The target was a bacterial cupin with this sequence: MNNETIIKDPSSSDTGWEFLDGSTRSAVNLRTSFVGIGTYRPGWRWSEHVGKQTGKPSENHIGYILSGSFIVKSANGEESVVGPSEAFELAPGHDAWVNGDQPCVALDFGCNEKHEL

The starting antibody Fv, with heavy (H:) and light (L:) chains each numbered sequentially, was: VH: QVQLVQSGAEVKKPGASVKVSCKASGYTFTESFSHWVRQAPGQGLEWMGYINLYVDSTKYAQNFQDRVTMTRDTSISTAYMELSRLRSDDTAVYYCARLLAGSDTQVLAYWGQGTTVTVSS VL: DIVMSQSPSSLSASVGDRVTITCKSSQSVYNNFRGVNFLAWYQQKPGKSPKLLIYWASNRESGVPDRFSGSGSGTDFTLTISSLQPEDFATYYCQQSQLRYTFGQGTKLEIK

Folding the sequences together gives this model.
């Protein structure tokens, strides 16, 4: 049983991608989970900037908004706004995009690669 | 069909700079990243960096960080890579490469023909 | 940087053989946001530019013969040529794009 404390800074990592629109996300892996942080520009949309390129639907997603807001759309079409200091959990098949004309800064979390457990 | 045509071979002395061009045709120039990869004689592929052609941002490999500059001129659909303070071990073929169309997932589907840069005293 | 190690460095094989090339990364190249492994395979013939064969570990690029296949996940990846053809004589590179971009050192495949 590994009980070593793991401390990493997701914002200092060079693991981030730059999306074509200039939005960014970087992440770190902890023991069982990852922590990502993204700065998403107005116009950023999951289905456009991720899903279209992978050809795969979104998976379950847990996050927390630091600033700005997202509009999230469930697989059944229901839309919600998630704003600062709000946590969210999105079911598979969701879409999400930046609400309004301000950047959205958000954390996201999940289990490390399930097929590697 | 995306075509990437690079500038011709260069012979340089140590300490000089070289600027290689990569002209794109066939797709919208700014809807991709332009990557640069070099290959020394008899050696493998070495990634140098990219420029995001849409927002004009760059990311460089650590060992080139202080010597490489990547730019673009959207009016002529051309990306550039400039390597300064050349050494003899910078002798290589330099390739430009672009992502699979409409993708920022970093898969290098389109490659230029390569530009041979020789650095000799 | 993520170090990519290919094995073997070179091999010789006959037309019709099944060939396997492996690639191991120093850390996972699985991307949790995109749900794919950021691992690609390239073929390079002497004097030519590299050619993309496989992306996201197992997706074959358009126009690539189906004798080429990729598999693996996380840190361990394999390129397989199911029935070697004379035109498959080349050097093969794996490449990760999860953390910056690094290539393996290459595997030179020679046809007996």
């Amino acid at each position: 049983m590994n009980n070593e404390t793991i401390i990493k800074d997701p914002s200092s990592s060079d693991t981030g991608w730059e999306f074509l629109d200039g939005s960014t996300r970087s992440a770190v892996n902890l023991r069982t989970s990852f922590v990502g942080i993204g700065t998403y520009r107005p116009g950023w949309r999951w289905s456009e900037h991720v899903g279209k390129q992978t050809g795969k639907p979104s998976e379950n997603h847990i996050g927390y908004i630091l600033s700005g807001s997202f509009i999230v759309k469930s697989a059944n079409g229901e839309e919600s706004v998630v704003g600062p200091s709000e946590a969210f959990e999105l079911a598979p098949g969701h879409d999400a995009w930046v609400n309004g004309d301000q950047p959205c800064v958000a954390l996201d979390f999940g289990c490390n690669e399930k097929h590697e457990l | 069909q995306v075509q990437l045509v690079q500038s011709g071979a260069e012979v340089k002395k140590p300490g000089a700079s070289v600027k290689v061009s990569c002209k794109a045709s066939g797709y919208t120039f700014t809807e991709s990243f332009s990557h640069w990869v070099r290959q020394a004689p008899g050696q493998g592929l070495e990634w140098m960096g990219y420029i995001n052609l849409y927002v004009d941002s760059t990311k460089y490999a650590q060992n080139f960080q202080d010597r490489v500059t990547m730019t673009r001129d959207t009016s002529i659909s051309t990306a550039y890579m400039e390597l300064s303070r050349l050494r003899s071990d910078d002798t290589a073929v330099y390739y430009c490469a672009r992502l699979l169309a409409g993708s920022d997932t970093q898969v290098l589907a389109y490659w230029g023909q390569g530009t041979t840069v020789t650095v000799s005293s | 940087d993520i170090v990519m190690s290919q094995s073997p460095s070179s091999l010789s094989a006959s037309v019709g053989d099944r060939v396997t090339i492996t690639c191991k990364s120093s850390q996972s190249v699985y991307n949790n946001f995109r749900g794919v492994n950021f691992l690609a395979w390239y073929q390079q013939k002497p004097g030519k530019s590299p050619k993309l064969l496989i992306y996201w570990a197992s997706n074959r690029e358009s126009g690539v013969p189906d004798r080429f296949s990729g598999s693996g996940s996380g840190t361990d990846f394999t390129l397989t040529i199911s029935s070697l053809q004379p035109e498959d004589f080349a050097t093969y590179y794996c490449q990760q794009s999860q953390l910056r971009y690094t290539f393996g050192q290459g595997t030179k495949l020679e046809i007996k």

All structures and outcomes described here were computed from a structural model and remain plausible but unverified predictions.

## Mutant 1: H:T30F + H:S103N + H:D104E

The starting design was the first incumbent. Its H:Thr30 grazed target Leu20 and its H:Ser103 grazed target Gln53, while H:Asp104 lay against Gln53 and hydrogen-bonded to it through the binder's backbone. The H:T30F + H:S103N + H:D104E mutant was predicted to be neither a stronger nor a weaker binder, and was set aside.

H:Phe30 found no lasting partner, H:Asn103 only brushed target Glu18, and H:Glu104 kept the packing without the hydrogen bond. H:Asn52 lost its bond to the target's Phe19 backbone, and L:Tyr30 its packing with target His115. These losses were apparently tolerable.

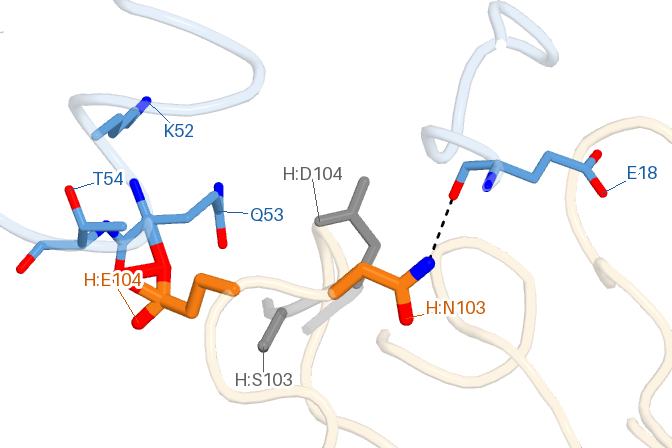
H:D104E and H:S103N near target Glu18 and Gln53, with the old binder overlaid on the new pose, old side chains gray, new ones orange and target residues blue. Throughout, dashed lines are the polar contacts of just the one model drawn; the description keeps to bonds found in a majority of the models.

## Mutant 2: H:S32I

H:Ser32, in CDR-H1, made only marginal contact with target Leu20. In terms of predicted binding, H:S32I made the antibody inferior to the incumbent, which was retained. Isoleucine touched Leu20 just as lightly, so the contacts did not explain the decline. A bulkier side chain may have fitted the loop poorly.

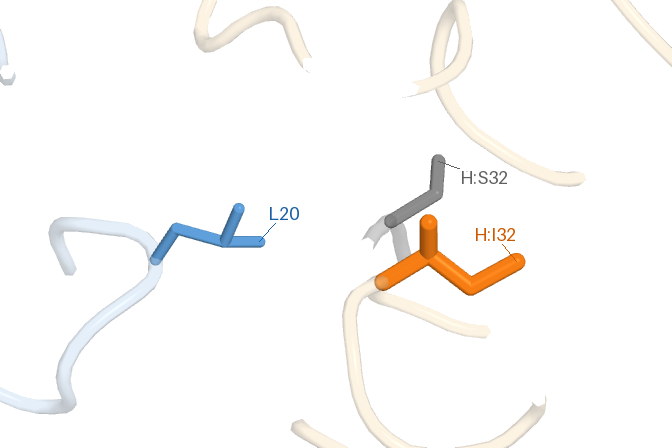
H:S32I beside target Leu20.

## Mutant 3: H:V107I + L:G35R + L:V36G

H:Val107, in CDR-H3, had no steady target contact. In CDR-L1, the backbone of L:Gly35 hydrogen-bonded to target Lys56, and L:Val36 rested against the same lysine. In the H:V107I + L:G35R + L:V36G mutant, predicted recognition of the target was better, and it became the incumbent.

L:Arg35 preserved the bond to Lys56, added one to the target's Pro57 backbone, and formed a salt bridge with target Glu59. Neither H:Ile107 nor L:Gly36 engaged the target. Elsewhere, L:Arg34 gained a bond to the target's His49 backbone, and H:Tyr50 and L:Gln98 gained packing with target Glu18 and Thr15, respectively. The new charge pair offered a plausible explanation, although no change was tested alone.

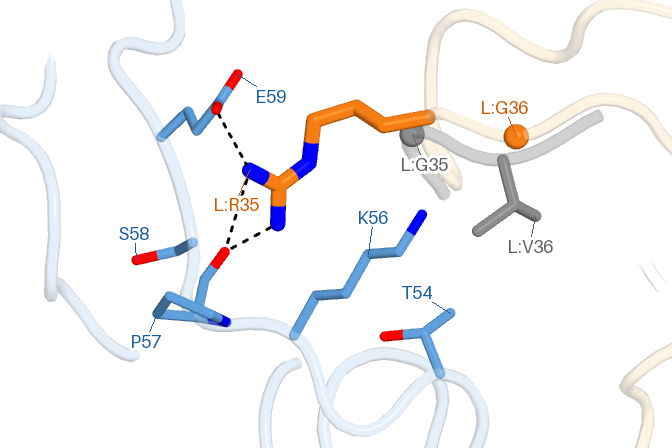
L:G35R and L:V36G near target Lys56, Pro57 and Glu59.

## Mutant 4: H:Y50F + L:F33Y + L:W56Y

H:Tyr50 packed against and hydrogen-bonded to target Glu18. L:Phe33 nestled among target Phe19, Arg25, Trp44, Val50 and His61, while L:Trp56 skimmed target Gln53. Built from the incumbent, the H:Y50F + L:F33Y + L:W56Y mutant was predicted to be by far the weaker binder, and was discarded.

Lacking a hydroxyl, H:Phe50 kept only the packing. L:Tyr33 retained just Arg25 and His61, L:Tyr56 had no stable contact, and L:Arg34 lost its hold on target Phe19 and His49. Removing a hydroxyl from beside a carboxylate and adding one to a largely nonpolar pocket could both have been costly, but the three changes were not separated.

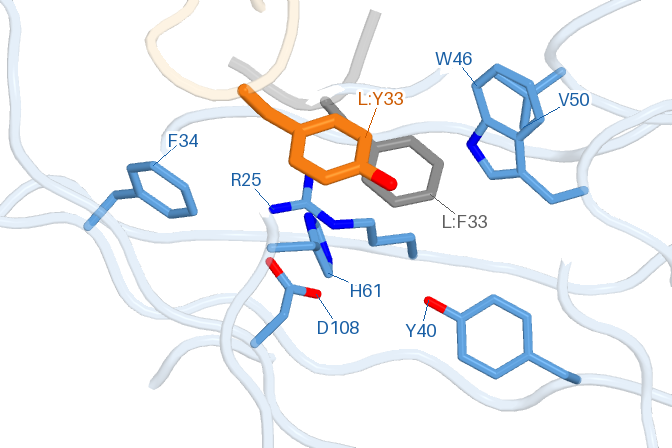
L:F33Y among target residues including Arg25, Tyr40, Val50 and His61.

## Mutant 5: L:L99R

L:Leu99, in CDR-L3, lay against target Asp14 and Thr15. For binding the target, L:L99R was expected to make the antibody inferior to the incumbent, and it was not kept. Arginine formed a salt bridge with Asp14 and still met Thr15, but the L:Arg34 bond to target His49 and the L:Gln98 packing with Thr15 disappeared. The new ion pair may have been worth less than the contacts lost.

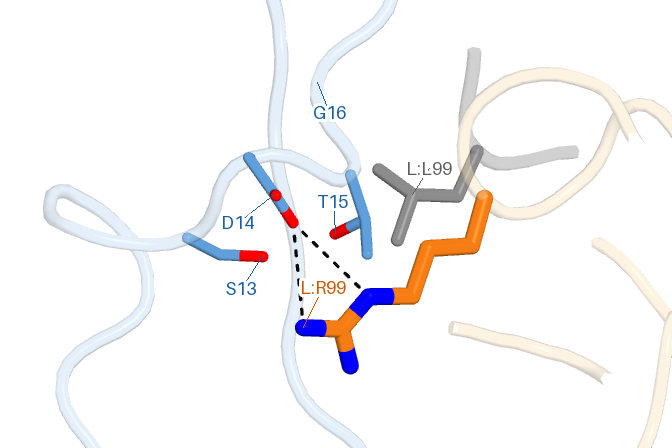
L:L99R beside the target loop from Ser13 to Gly16.

## Mutant 6: L:R34F

L:Arg34, in CDR-L1, leaned on target Trp17, Phe19 and Thr54 and hydrogen-bonded to the His49 backbone. In the L:R34F mutant, modelled recognition of the target was better, and the change was carried forward.

Phenylalanine gave up the hydrogen bond but kept all three packing partners and added target Val50 and Gln53. Its neighbor L:Phe33 also reached target Tyr40. An uncharged ring probably suited this aromatic, largely nonpolar patch better than a guanidinium group, which is costly to strip of water.

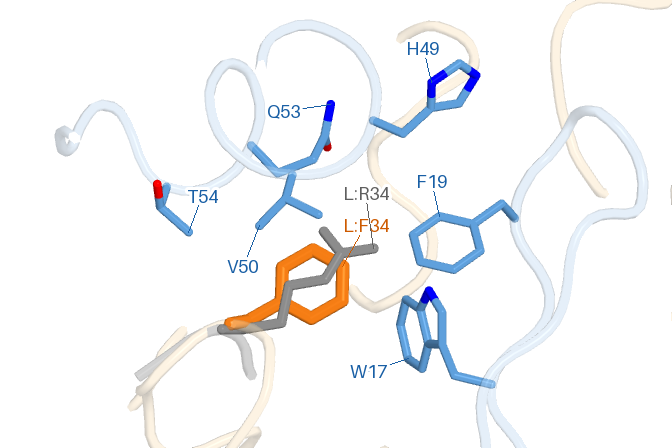
L:R34F with target Trp17, Phe19, His49, Val50, Gln53 and Thr54.

## Mutant 7: L:L99R

The L:L99R mutant was built again, now from the incumbent carrying L:Phe34, in which L:Leu99 rested on target Thr15. It was predicted to bind neither more strongly nor more weakly, so leucine stayed.

Arginine packed against target Asp14 and Thr15 without a salt bridge. H:Lys59 gained a bond to the target's Ser13 backbone, and L:Ser28 and L:Tyr30 reached target Glu116. The cost of this change seemed to depend on its surroundings, perhaps because the L:Arg34 bond was no longer there to lose.

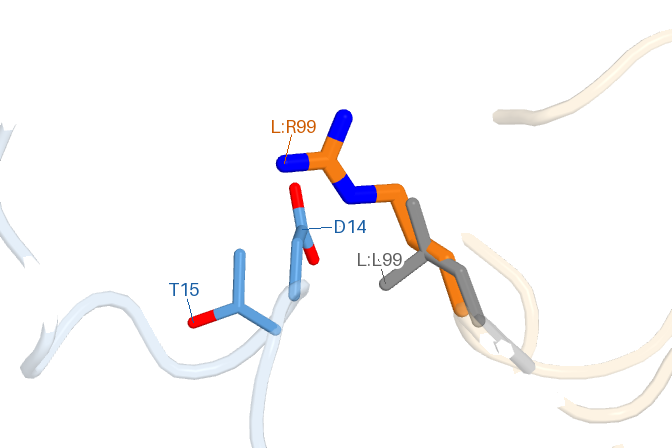
L:L99R next to target Asp14 and Thr15.

## Mutant 8: H:L99T

The heavy chain's own residue 99, H:Leu99 in CDR-H3, had no lasting contact with the target. In terms of computed binding, H:L99T made the antibody superior to the incumbent, which it replaced.

Threonine did not engage the target either, but H:Asp104 now packed against and hydrogen-bonded to target His49. The benefit was therefore probably indirect, with a smaller residue at the base of the loop letting its tip settle differently.

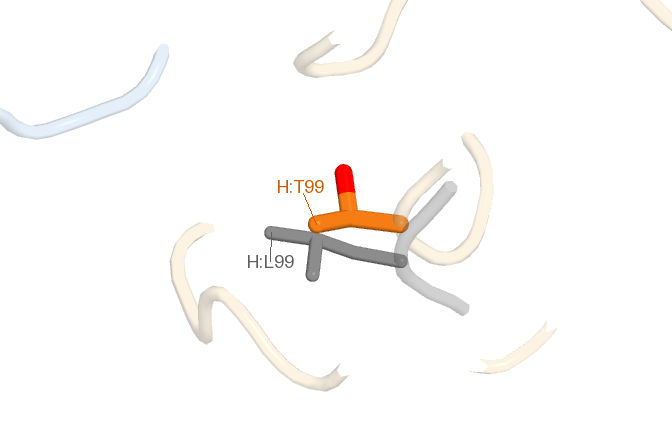
H:L99T, with no target residue near enough to be drawn.

## Mutant 9: H:Y54R + L:Y30L + L:R35N

H:Tyr54 lay against target Leu20 and Asp21, L:Tyr30 brushed target His115, and L:Arg35 held the salt bridge to target Glu59. In the H:Y54R + L:Y30L + L:R35N mutant, predicted recognition was intact but no better, and the incumbent stood.

H:Arg54 and L:Leu30 reproduced the old contacts, while L:Asn35 hydrogen-bonded to Glu59. A neutral polar partner thus seemed adequate for that glutamate, unless the other changes masked a loss.

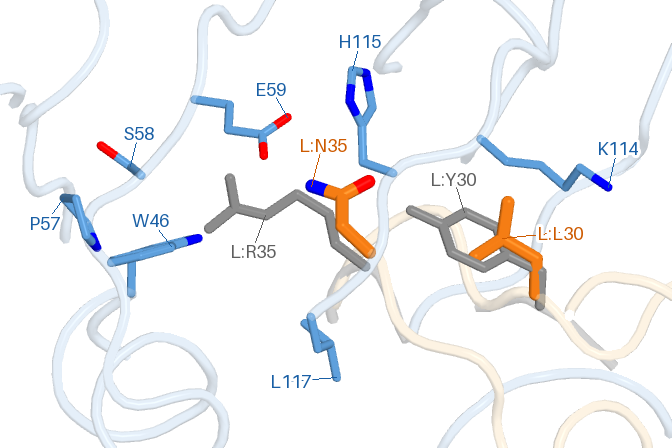
L:R35N and L:Y30L with target residues including Pro57, Glu59 and His115.

## Mutant 10: L:R100G

L:Arg100, in CDR-L3, packed against target Asp14 and bonded to its backbone. Derived from the incumbent, the L:R100G mutant was computed to be neither the stronger nor the weaker binder, and was not adopted. Glycine lost both contacts, while the H:Asp104 backbone gained a bond to target Trp17. Either that bond compensated, or the Asp14 contacts had contributed little.

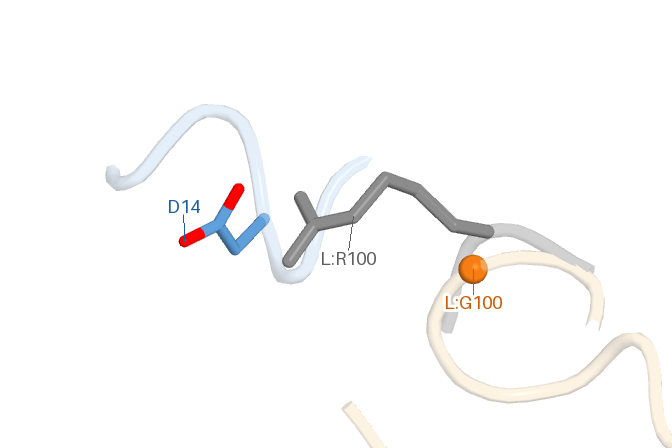
L:R100G near target Asp14.

## Mutant 11: H:S57T

H:Ser57, in CDR-H2, hydrogen-bonded to target Glu18. In predicted binding, H:S57T left the antibody on par with the incumbent, which remained in place. Threonine made the same bond, and the H:Gly102 backbone gained one to target Gln53. The shared hydroxyl was probably what Glu18 needed, with the extra methyl group merely tolerated.

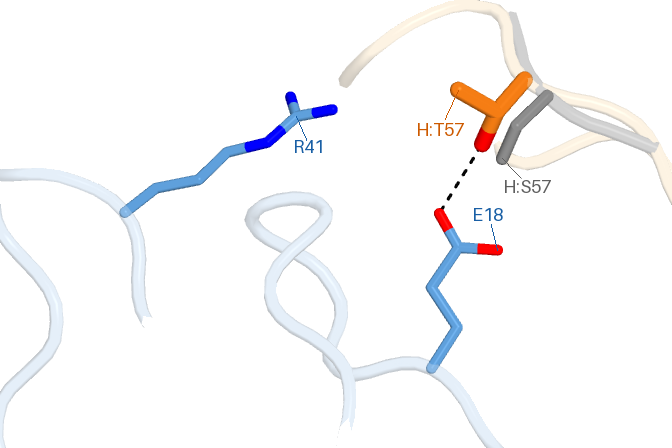
H:S57T with target Glu18 and Arg41.

## Mutant 12: L:F38P

L:Phe38, in CDR-L1, sat against target Trp17. In the L:F38P mutant, computed recognition was essentially unchanged, and phenylalanine was retained. Proline still met Trp17, although L:Arg100 lost its bond to the target's Asp14 backbone. A small nonpolar ring apparently served about as well as an aromatic one here.

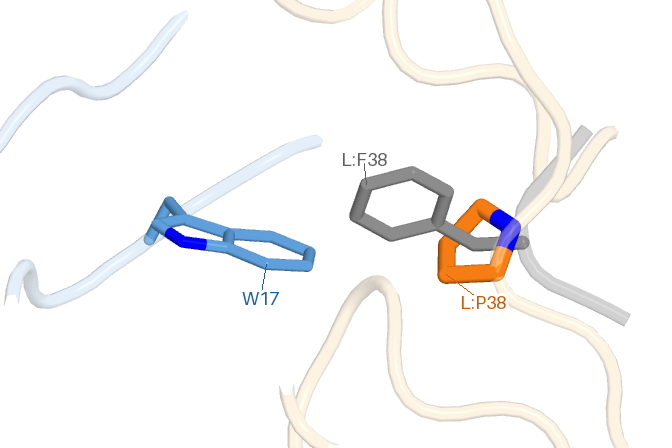
L:F38P beside target Trp17.

## Mutant 13: L:S28G

The L:S28G mutant was made from the incumbent, in which L:Ser28 of CDR-L1 had no persistent target partner. Its predicted binding was neither stronger nor weaker, and it was set aside. Glycine likewise made no steady contact. The L:Arg100 bond to target Asp14 vanished again, further suggesting that it was dispensable.

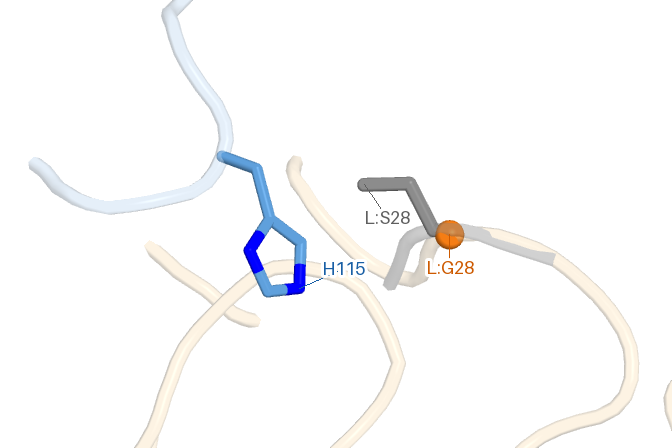
L:S28G with target His115.

## Mutant 14: H:S32N + H:N52M + H:T105R

H:Ser32 grazed target Leu20, and H:Thr105 rested on target Gln53. H:Asn52 hydrogen-bonded to target Glu18 and to the backbone of Phe19 and Leu20. For binding the target, H:S32N + H:N52M + H:T105R was predicted to make the antibody far inferior to the incumbent, and all three changes were dropped.

H:Met52 packed against Glu18 and Leu20 but made none of those bonds, while H:Asn32 and H:Arg105 only skimmed the target. H:Tyr54 also lost its packing with Leu20, and H:Asp104 its contacts with target His49. Losing an amide that can both donate and accept hydrogen bonds was a likely cause, though the other changes may have contributed, particularly as H:Ser32 had already appeared sensitive.

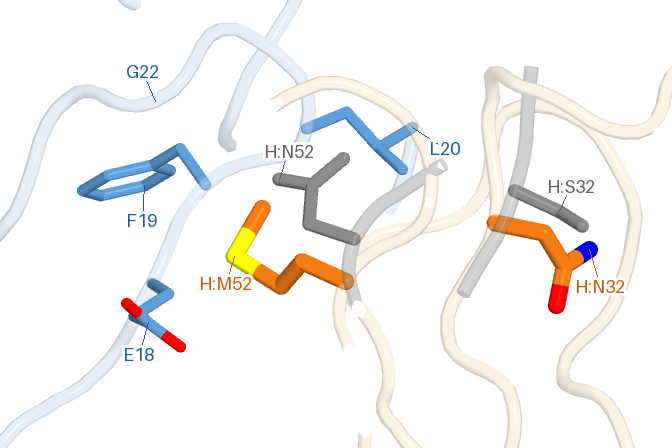
H:N52M and H:S32N near target Glu18, Phe19, Leu20 and Gly22.

## Mutant 15: H:Y54R + H:Q106R + L:R100P

H:Tyr54 contacted target Leu20 and Asp21, H:Gln106 lay on target Trp17, and L:Arg100 engaged target Asp14. In the H:Y54R + H:Q106R + L:R100P mutant, modelled recognition was about the same, so the incumbent was kept.

H:Arg54 retained only Leu20, H:Arg106 stayed on Trp17, and L:Pro100 had no steady partner. L:Gln98 gained packing with target Thr15, whereas H:Asn52 and H:Asp104 lost packing with target Glu18 and Gln53, respectively, and H:Lys59 lost its bond to target Gly16. The contacts did not explain why these losses cost so little.

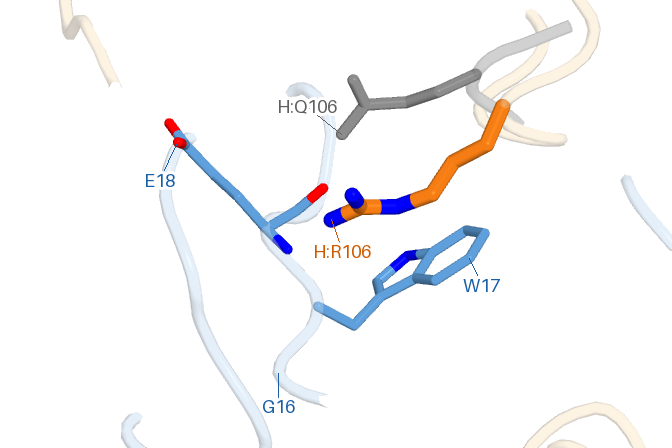
H:Q106R alongside target Gly16, Trp17 and Glu18.

## Mutant 16: L:Y101L

L:Tyr101, in CDR-L3, made glancing contact with target Trp17. Built from the incumbent, the L:Y101L mutant was expected to bind about equally well, and was not carried forward. Leucine had no stable contact, and L:Arg100 lost its bond to target Asp14. New bonds from the backbones of H:Gly102 and H:Asp104, to target Gln53 and Trp17 respectively, may have offset these small losses.

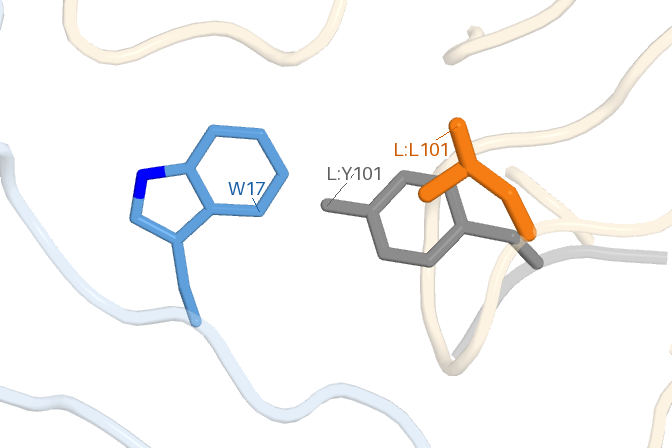
L:Y101L near target Trp17.

## What the target favored

The best design was mutant 8, which carried H:L99T + H:V107I + L:R34F + L:G35R + L:V36G. Its interface was modelled with confidence, and it was predicted to bind far better than the starting antibody.

Its sequence was: VH: QVQLVQSGAEVKKPGASVKVSCKASGYTFTESFSHWVRQAPGQGLEWMGYINLYVDSTKYAQNFQDRVTMTRDTSISTAYMELSRLRSDDTAVYYCARTLAGSDTQILAYWGQGTTVTVSS VL: DIVMSQSPSSLSASVGDRVTITCKSSQSVYNNFFRGNFLAWYQQKPGKSPKLLIYWASNRESGVPDRFSGSGSGTDFTLTISSLQPEDFATYYCQQSQLRYTFGQGTKLEIK

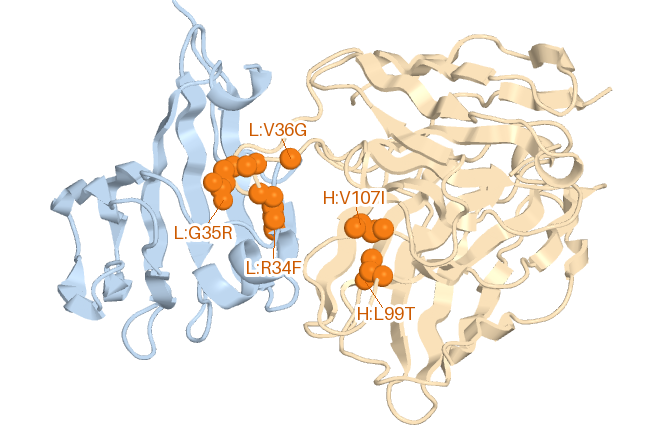
The whole final complex, with the target pale blue, the binder pale orange and side chains that differ from the start as orange spheres.

The predictions favored two nonpolar rings, L:Phe33 and L:Phe34, against the target patch formed by Trp17, Phe19, Tyr40, Trp44 and Val50. They also favored hydrogen-bonding side chains around target Glu18: tyrosine at H:50, serine or threonine at H:57, and asparagine at H:52, which also engaged the adjoining target backbone. Target Glu59 accepted arginine or asparagine at L:35. In CDR-H3, H:Asp104 engaged target His49 and Gln53, apparently helped from outside the interface by threonine at H:99.

The predictions argued against isoleucine at H:32 and found no benefit in arginine at L:99, even when it formed a salt bridge. Positions L:28, L:38, L:100, L:101 and H:54 tolerated the replacements tried. The largest predicted losses came from combined changes, so blame remained uncertain, but they cautioned against adding a hydroxyl to L:Phe33 or removing the hydrogen-bonding groups of H:Tyr50 and H:Asn52.